# Designing a minibinder for a staphylococcal MarR regulator

The target is a MarR family transcriptional regulator from Staphylococcus.

Target sequence: MNEKEFEYRDIKFIGKLSSKIYRRGNIYITEKLKPYGINYIQMMCLVALYIEDGIRQEEIVEDIGIDKASVTRAIKSLEDNAYLTRTRNESDKRAFNLYLTDKAMEFKEISWKFLSEWELMISEGIDDKDKAIAFNVLNQMSINADKYYKDEN

Starting binder sequence: RRRRRLTDSDARRFRRRFRMSFRAIREAAESGSLTPEEAEALFERTYNNMRRSFRSMFGPDPRFLQ

In silico complex, binder last:
């Protein structure tokens, strides 16, 4: 019975759940995006811009929370395929602001459709009150994760 | 542990995240899933939680969310 002394309560159960939701969502969205030649990281970059166009590339890297090199490659590919443009920031000559093109805006409706479908699927049986609470809690956990990622230990 | 200086990017990121949470609460209230009292309580709790996180990261900065 020594295995009962090391119970799953000592493991981050939230992390296990969030990882599964992410992995299954990645599979679903990637399959839906296949005919459009857009991968999941590129979609996340587009979503950040659909929410707030004109933000800096560094803000997308921080928002998505995955490695900078992967985000940078995704942004370059999106630029090369005419989904976004980069405009030099007048106040900071080393910074670029990213803007969606008409092509990206035409793709927005399909993007929202696929994302909404996944959201509805995983929200089955959950009312709007519980969804709002869950969103706020997860958003706060995301902020806390950022806090410890950037702190000096 | 030393607090970081607030950058414009940090301020925009916090404002963006707060706006997303507020929208979710508002939508639930508009659909009738939250009473006005429940929506207000959730908003205040969310605001206070984010304010605490902001102060923990940047100290007492009067520019929090504005």
């Amino acid at each position: 019975m020594n295995e009962k002394e090391f119970e799953y309560r000592d493991i981050k159960f939230i992390g296990k759940l969030s990882s599964k939701i992410y992995r299954r969502g990645n599979i679903y969205i990637t399959e839906k995006l296949k005919p459009y030649g857009i991968n999941y990281i590129q979609m996340m970059c587009l979503v950040a811009l659909y929410i707030e166009d004109g933000i800096r590339q560094e803000e997308i890297v921080e928002d998505i929370g995955i490695d900078k090199a992967s985000v940078t490659r995704a942004i370059k590919s999106l630029e090369d395929n005419a989904y976004l443009t980069r405009t030099r920031n007048e106040s900071d000559k080393r910074a670029f602001n990213l803007y969606l093109t008409d092509k990206a805006m035409e793709f927005k409706e399909i993007s929202w459709k696929f994302l909404s479908e996944w959201e509805l699927m995983i929200s089955e049986g959950i009312d709007d009150k519980d969804k709002a609470i869950a969103f706020n809690v997860l958003n706060q956990m995301s902020i806390n994760a950022d806090k410890y990622y950037k702190d000096e230990n | 542990r030393r607090r970081r200086r607030l950058t414009d990017s940090d301020a925009r990121r916090f404002r963006r995240r707060f706006r997303m949470s507020f929208r979710a609460i508002r939508e639930a209230a508009e659909s009738g899933s939250l009473t006005p009292e429940e929506a207000e309580a959730l908003f205040e709790r969310t605001y206070n939680n984010m304010r605490r996180s902001f102060r923990s990261m940047f100290g007492p900065d009067p520019r929090f969310l504005q």

Every structure and binding effect described here is predicted by computation rather than measured.

## Step 1: Met20Ala

Met20, in the binder's first helix, is trimmed to alanine. The starting design has no reliable placement on the target, so the methionine has no known partners. Predicted binding is about the same, and the swap is dropped. The placement remains uncertain.

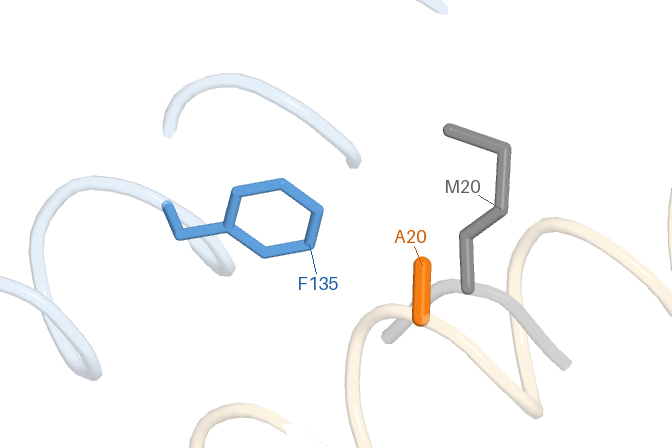
Met20Ala near the target's Phe135, with the old side chain gray, the new one orange and target residues blue. In every panel, a dashed line is a polar contact in that particular model; a bond that most other predictions lack is treated as absent in the text.

## Step 2: Arg13Ser

Also in the first helix, the binder's long, positive Arg13 becomes a small, polar serine. The swap is expected to make little difference and is not kept. Neither residue can be assigned contacts.

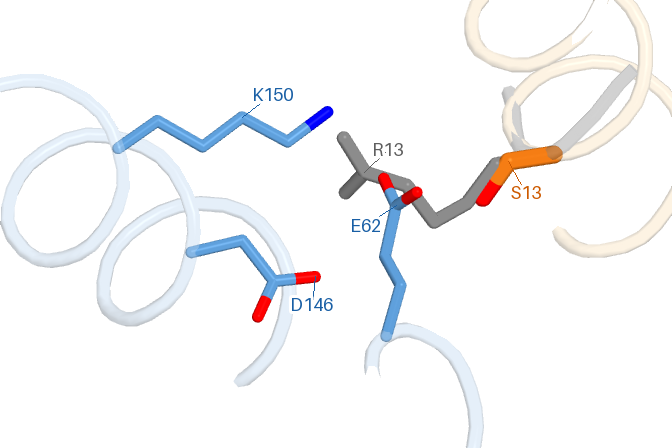
Arg13Ser with the target's Glu62, Asp146 and Lys150.

## Step 3: Ala28Glu

Glutamate replaces the binder's Ala28, adding bulk and negative charge late in the first helix. This is computed to be unfavorable. With neither version docked convincingly, contacts cannot say why.

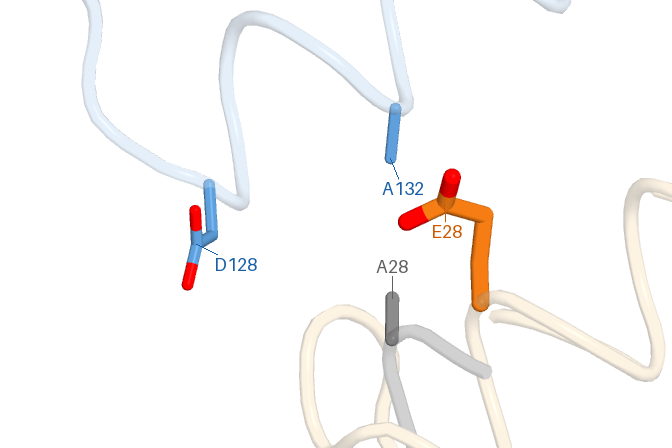
Ala28Glu with the target's Asp128 and Ala132.

## Step 4: Arg4Tyr, Ala28Glu and Leu42Val

Ala28Glu returns, joined by Arg4Tyr in the binder's N-terminal tail and Leu42Val in its second helix. The result is a poorer predicted binder, still without a dependable position. Ala28Glu was unfavorable alone, so the other swaps cannot be judged.

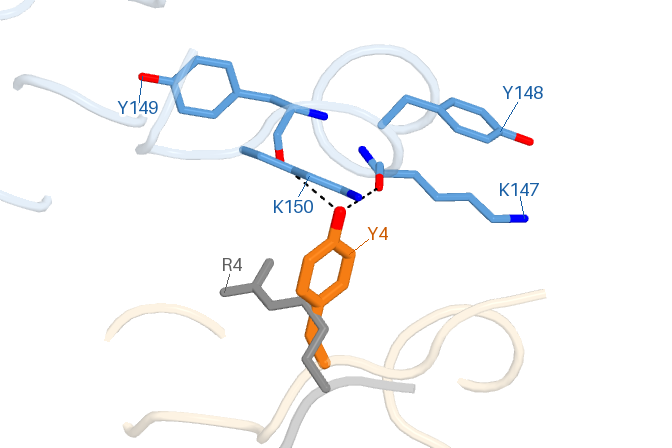
Arg4Tyr with the target's Lys147, Tyr148, Tyr149 and Lys150.

## Step 5: Leu34Glu

In the loop between the binder's helices, hydrophobic Leu34 gives way to glutamate. The swap is expected to hurt. Docking stays unresolved, leaving no contacts to explain the loss.

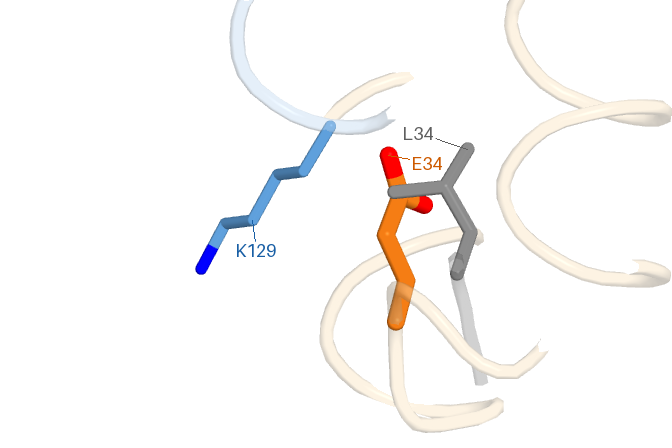
Leu34Glu beside the target's Lys129.

## Step 6: Arg13Glu

The binder's Arg13 now has its charge reversed. Predicted binding hardly moves, and arginine stays. As with serine, no clear interface emerges, so this says little about what the position needs once docked.

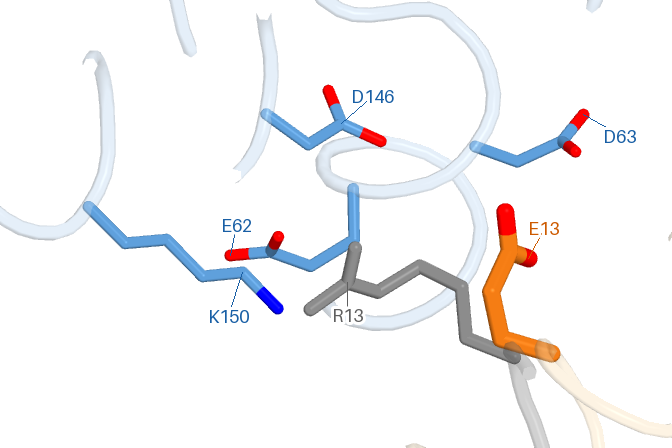
Arg13Glu with the target's Glu62, Asp63, Asp146 and Lys150.

## Step 7: Ile25Val

Ile25, in the binder's first helix, is shortened to valine. The swap is computed to be roughly neutral and settles no binding position. The starting sequence remains the best design so far.

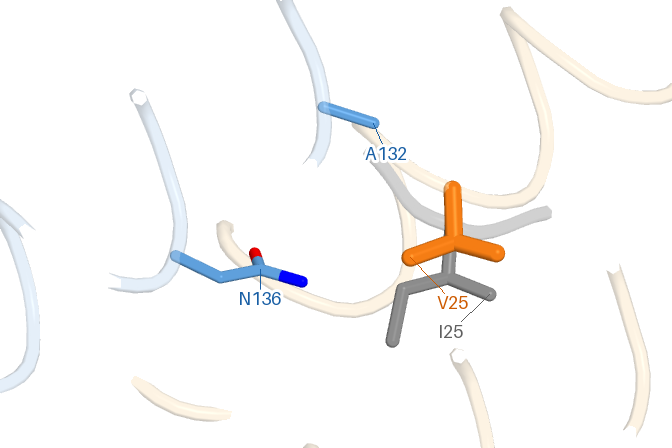
Ile25Val with the target's Ala132 and Asn136.

## Step 8: Arg1Val, Ser56Glu and Pro62Ala

The binder receives Arg1Val at its N terminus, Ser56Glu in its second helix and Pro62Ala in its C-terminal tail. None of the old residues has an established partner. Predicted binding is far stronger, and all three swaps carry forward.

The binder now takes a defined position. Its Val1 rests against the target's Lys147 and Tyr148, and its Glu56 forms a salt bridge with Lys147, while Ala62 makes no lasting contact. Removing a positive charge and adding a negative one near that lysine plausibly helps, but no single swap can be credited.

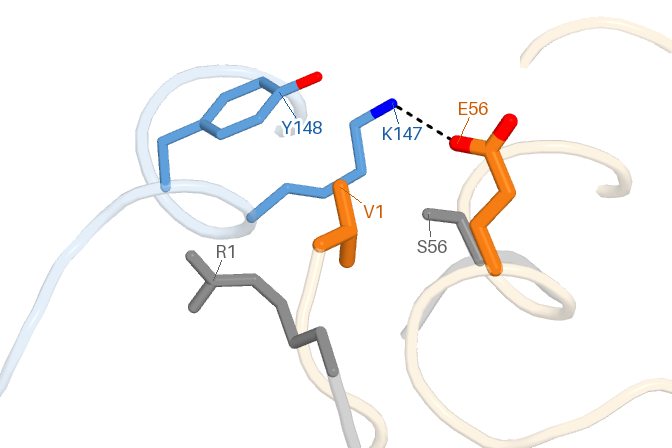
Arg1Val and Ser56Glu with the target's Lys147 and Tyr148, the old binder overlaid on the new pose.

## Step 9: Ser21Gly

Ser21, in the binder's first helix, hydrogen-bonds to the target's Asn136 and Asn139. Replacing it with glycine is expected to help, and gives the new best design so far.

Gly21 bonds to Asn136 through its backbone. The binder's Arg17 gains contact with Asn139, while its Ile25 leaves Asn136. Glycine usually destabilizes a helix, but here the missing side chain may let the binder sit more snugly against the target's helix.

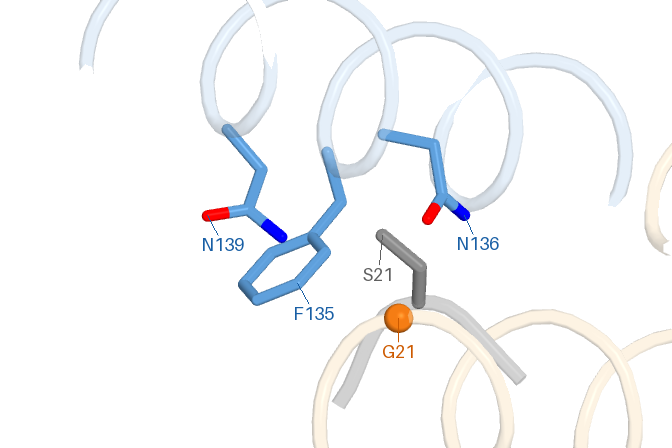
Ser21Gly with the target's Phe135, Asn136 and Asn139.

## Step 10: Ser33Ala

The binder's Ser33, in the connecting loop, lies against the target's Asp128 and Lys129. Changing it to alanine yields a poorer predicted binder.

Alanine touches the same residues, but the first helix shifts. The binder's Arg17, Ala24 and Ala28 lose the target's Asn139, Ala132 and Asp128, respectively, while Ile25 returns to Asn136. Serine may support a loop shape that seats this helix well.

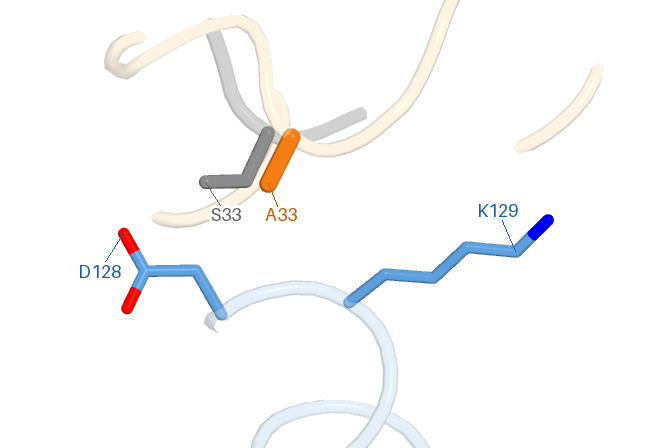
Ser33Ala with the target's Asp128 and Lys129.

## Step 11: Leu34His

Next door, the binder's Leu34, which nestles against the target's Lys129, becomes histidine. Predicted binding is much weaker.

Histidine still touches Lys129, yet the distant N-terminal tail rearranges. The binder's Val1 leaves the target's Lys147 and Tyr148, and Arg4 trades a hydrogen bond to the Asp146 backbone for a salt bridge with the target's Glu62. The binder's Arg13 also meets Asp63. Since glutamate was unfavorable here too, a hydrophobic side chain may be needed to organize the loop.

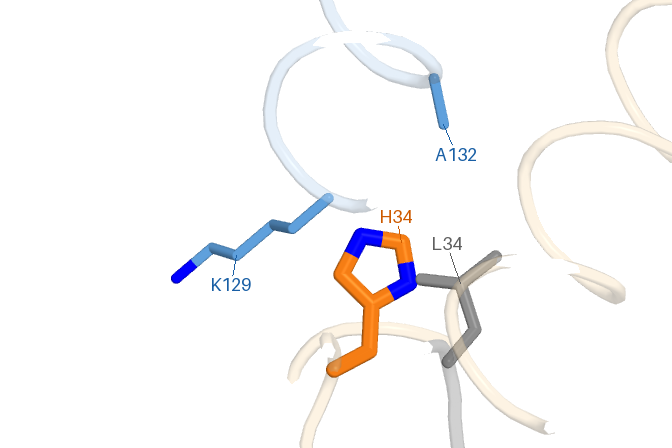
Leu34His with the target's Lys129 and Ala132.

## Step 12: Leu42Ala

Leu42 reaches from the binder's second helix to the target's Ala132 and Ile133. Cutting it back to alanine is computed to be unfavorable.

Alanine no longer holds either residue, and the first helix loses the same contacts as with Ser33Ala. The binder's Ile25 and Thr46 engage Asn136, apparently without compensating. The target's nonpolar patch probably needs leucine's reach.

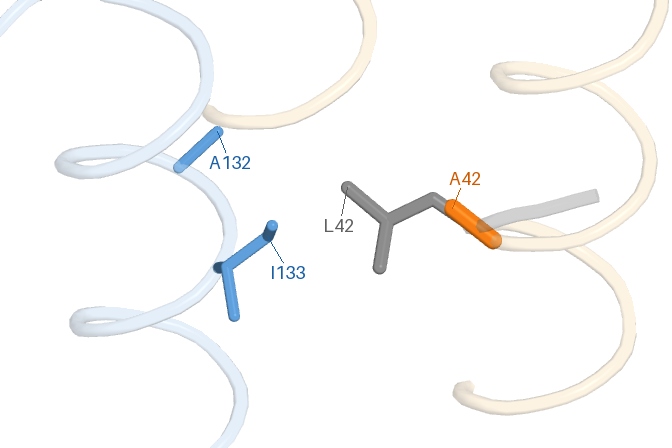
Leu42Ala with the target's Ala132 and Ile133.

## Step 13: Ser33Pro

The binder's Ser33, against the target's Asp128 and Lys129, is now swapped for proline. This is expected to hurt badly.

The binder loses its defined placement altogether. Like alanine, proline lacks the hydroxyl, but it also restricts the backbone and removes its amide hydrogen, which could distort the loop further.

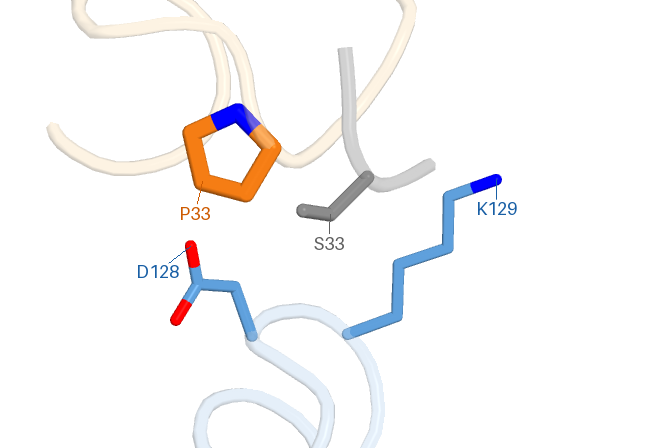
Ser33Pro with the target's Asp128 and Lys129.

## Step 14: Arg16Lys

Arg16, in the binder's first helix, touches the target's Ile51 and forms a salt bridge with Glu52. With lysine in its place, predicted binding is essentially unchanged, so arginine stays.

Lysine keeps the salt bridge but gives up Ile51, suggesting that charge matters more here than that packing.

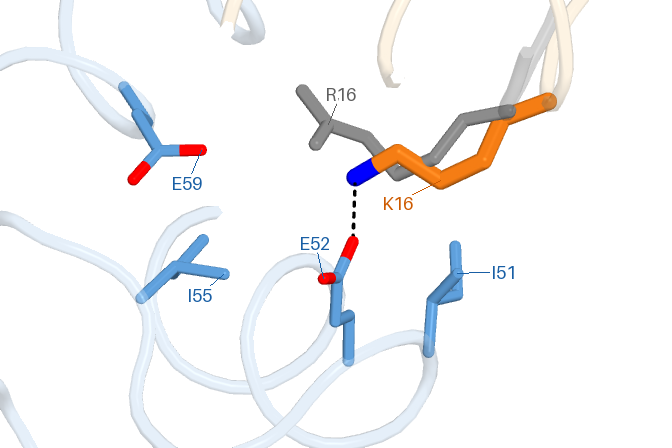
Arg16Lys with the target's Ile51, Glu52, Ile55 and Glu59.

## Step 15: Thr46Val

Thr46, in the binder's second helix, only grazes the target's Asn136. Valine has a similar shape, with a methyl replacing the hydroxyl. The swap is computed to be favorable and joins the best design so far.

Val46 settles against Asn136, although the binder's Ala24 loses Phe135 and its Leu42 loses Ala132. A nonpolar group may be easier to bury here than a hydroxyl without a steady partner in the target.

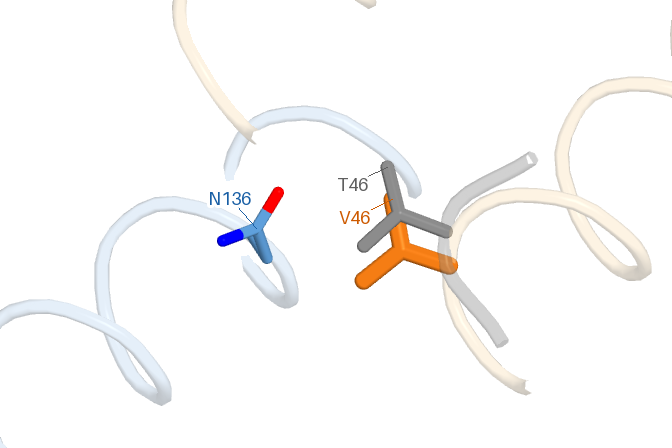
Thr46Val beside the target's Asn136.

## Step 16: Glu56Arg

The binder's Glu56, paired with the target's Lys147, is swapped for arginine. Predicted binding is weaker, and glutamate stays.

Positive charges now face each other. The binder's Arg4 also loses its bond to the Asp146 backbone, and Arg17 leaves Asn139. Repulsion in place of a salt bridge is the likely cause, which supports a role for Glu56 without proving that it drove the gain in step 8.

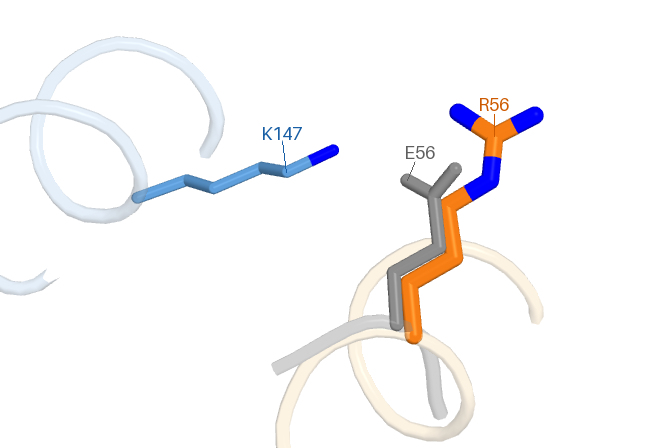
Glu56Arg beside the target's Lys147.

## Step 17: Arg2Lys

Arg2, in the binder's N-terminal tail, lies near the target's similarly charged Lys150. Changing it to lysine is expected neither to help nor to hurt, and is not kept.

Lys2 has no persistent target contact. The tail may be flexible enough that this repulsion costs little.

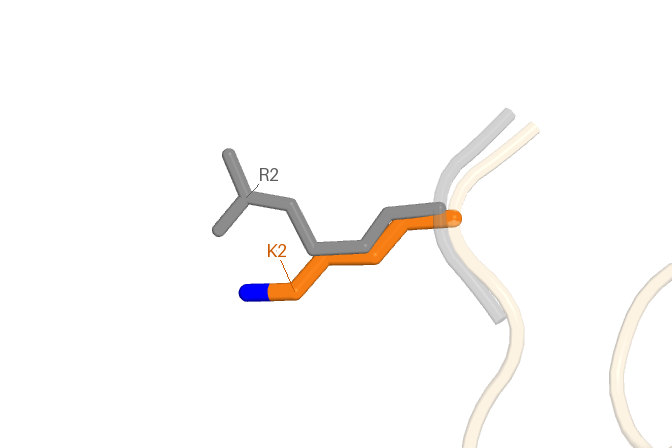
Arg2Lys, with no target residue close enough to draw.

## The best design

The overall best comes from step 15 and carries Arg1Val, Ser21Gly, Thr46Val, Ser56Glu and Pro62Ala. It is a far better predicted binder than the start, with a confidently modelled interface.

Final binder sequence: VRRRRLTDSDARRFRRRFRMGFRAIREAAESGSLTPEEAEALFERVYNNMRRSFREMFGPDARFLQ

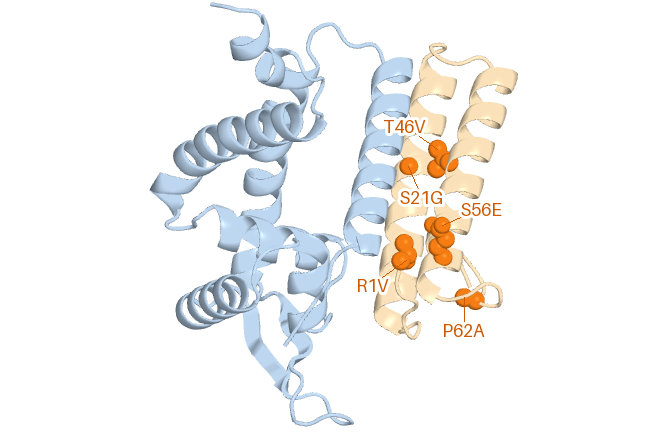
The whole final complex, with the target pale blue, the binder pale orange and side chains that differ from the start as orange spheres.

## What this target wants from a binder

The predictions favor both binder helices lying along the target's helix from Asp128 to Tyr148. Near the target's Asn136, they prefer glycine at binder position 21 and nonpolar valine at 46. Leucine at 42 covers the target's Ile133, while the binder's Phe14 and Met50 meet Ile143, although those two were never varied.

Charge pairing frames this core. The target's Lys147 favors glutamate over arginine at binder position 56. The binder's Arg12, Arg13 and Arg16 face the acidic patch formed by the target's Glu52, Glu59, Glu62 and Asp63, with lysine tolerated at 16. The binder's Arg17 pairs with Asp146, and its Glu38 with Lys129.

Beside the target's Asp128 and Lys129, the predictions favor keeping the binder's Ser33 and Leu34. They argue most strongly against proline at 33 and histidine at 34, and also against alanine at 33 or 42, positive charge at 56 and, on evidence from designs of uncertain placement, glutamate at 28 or 34.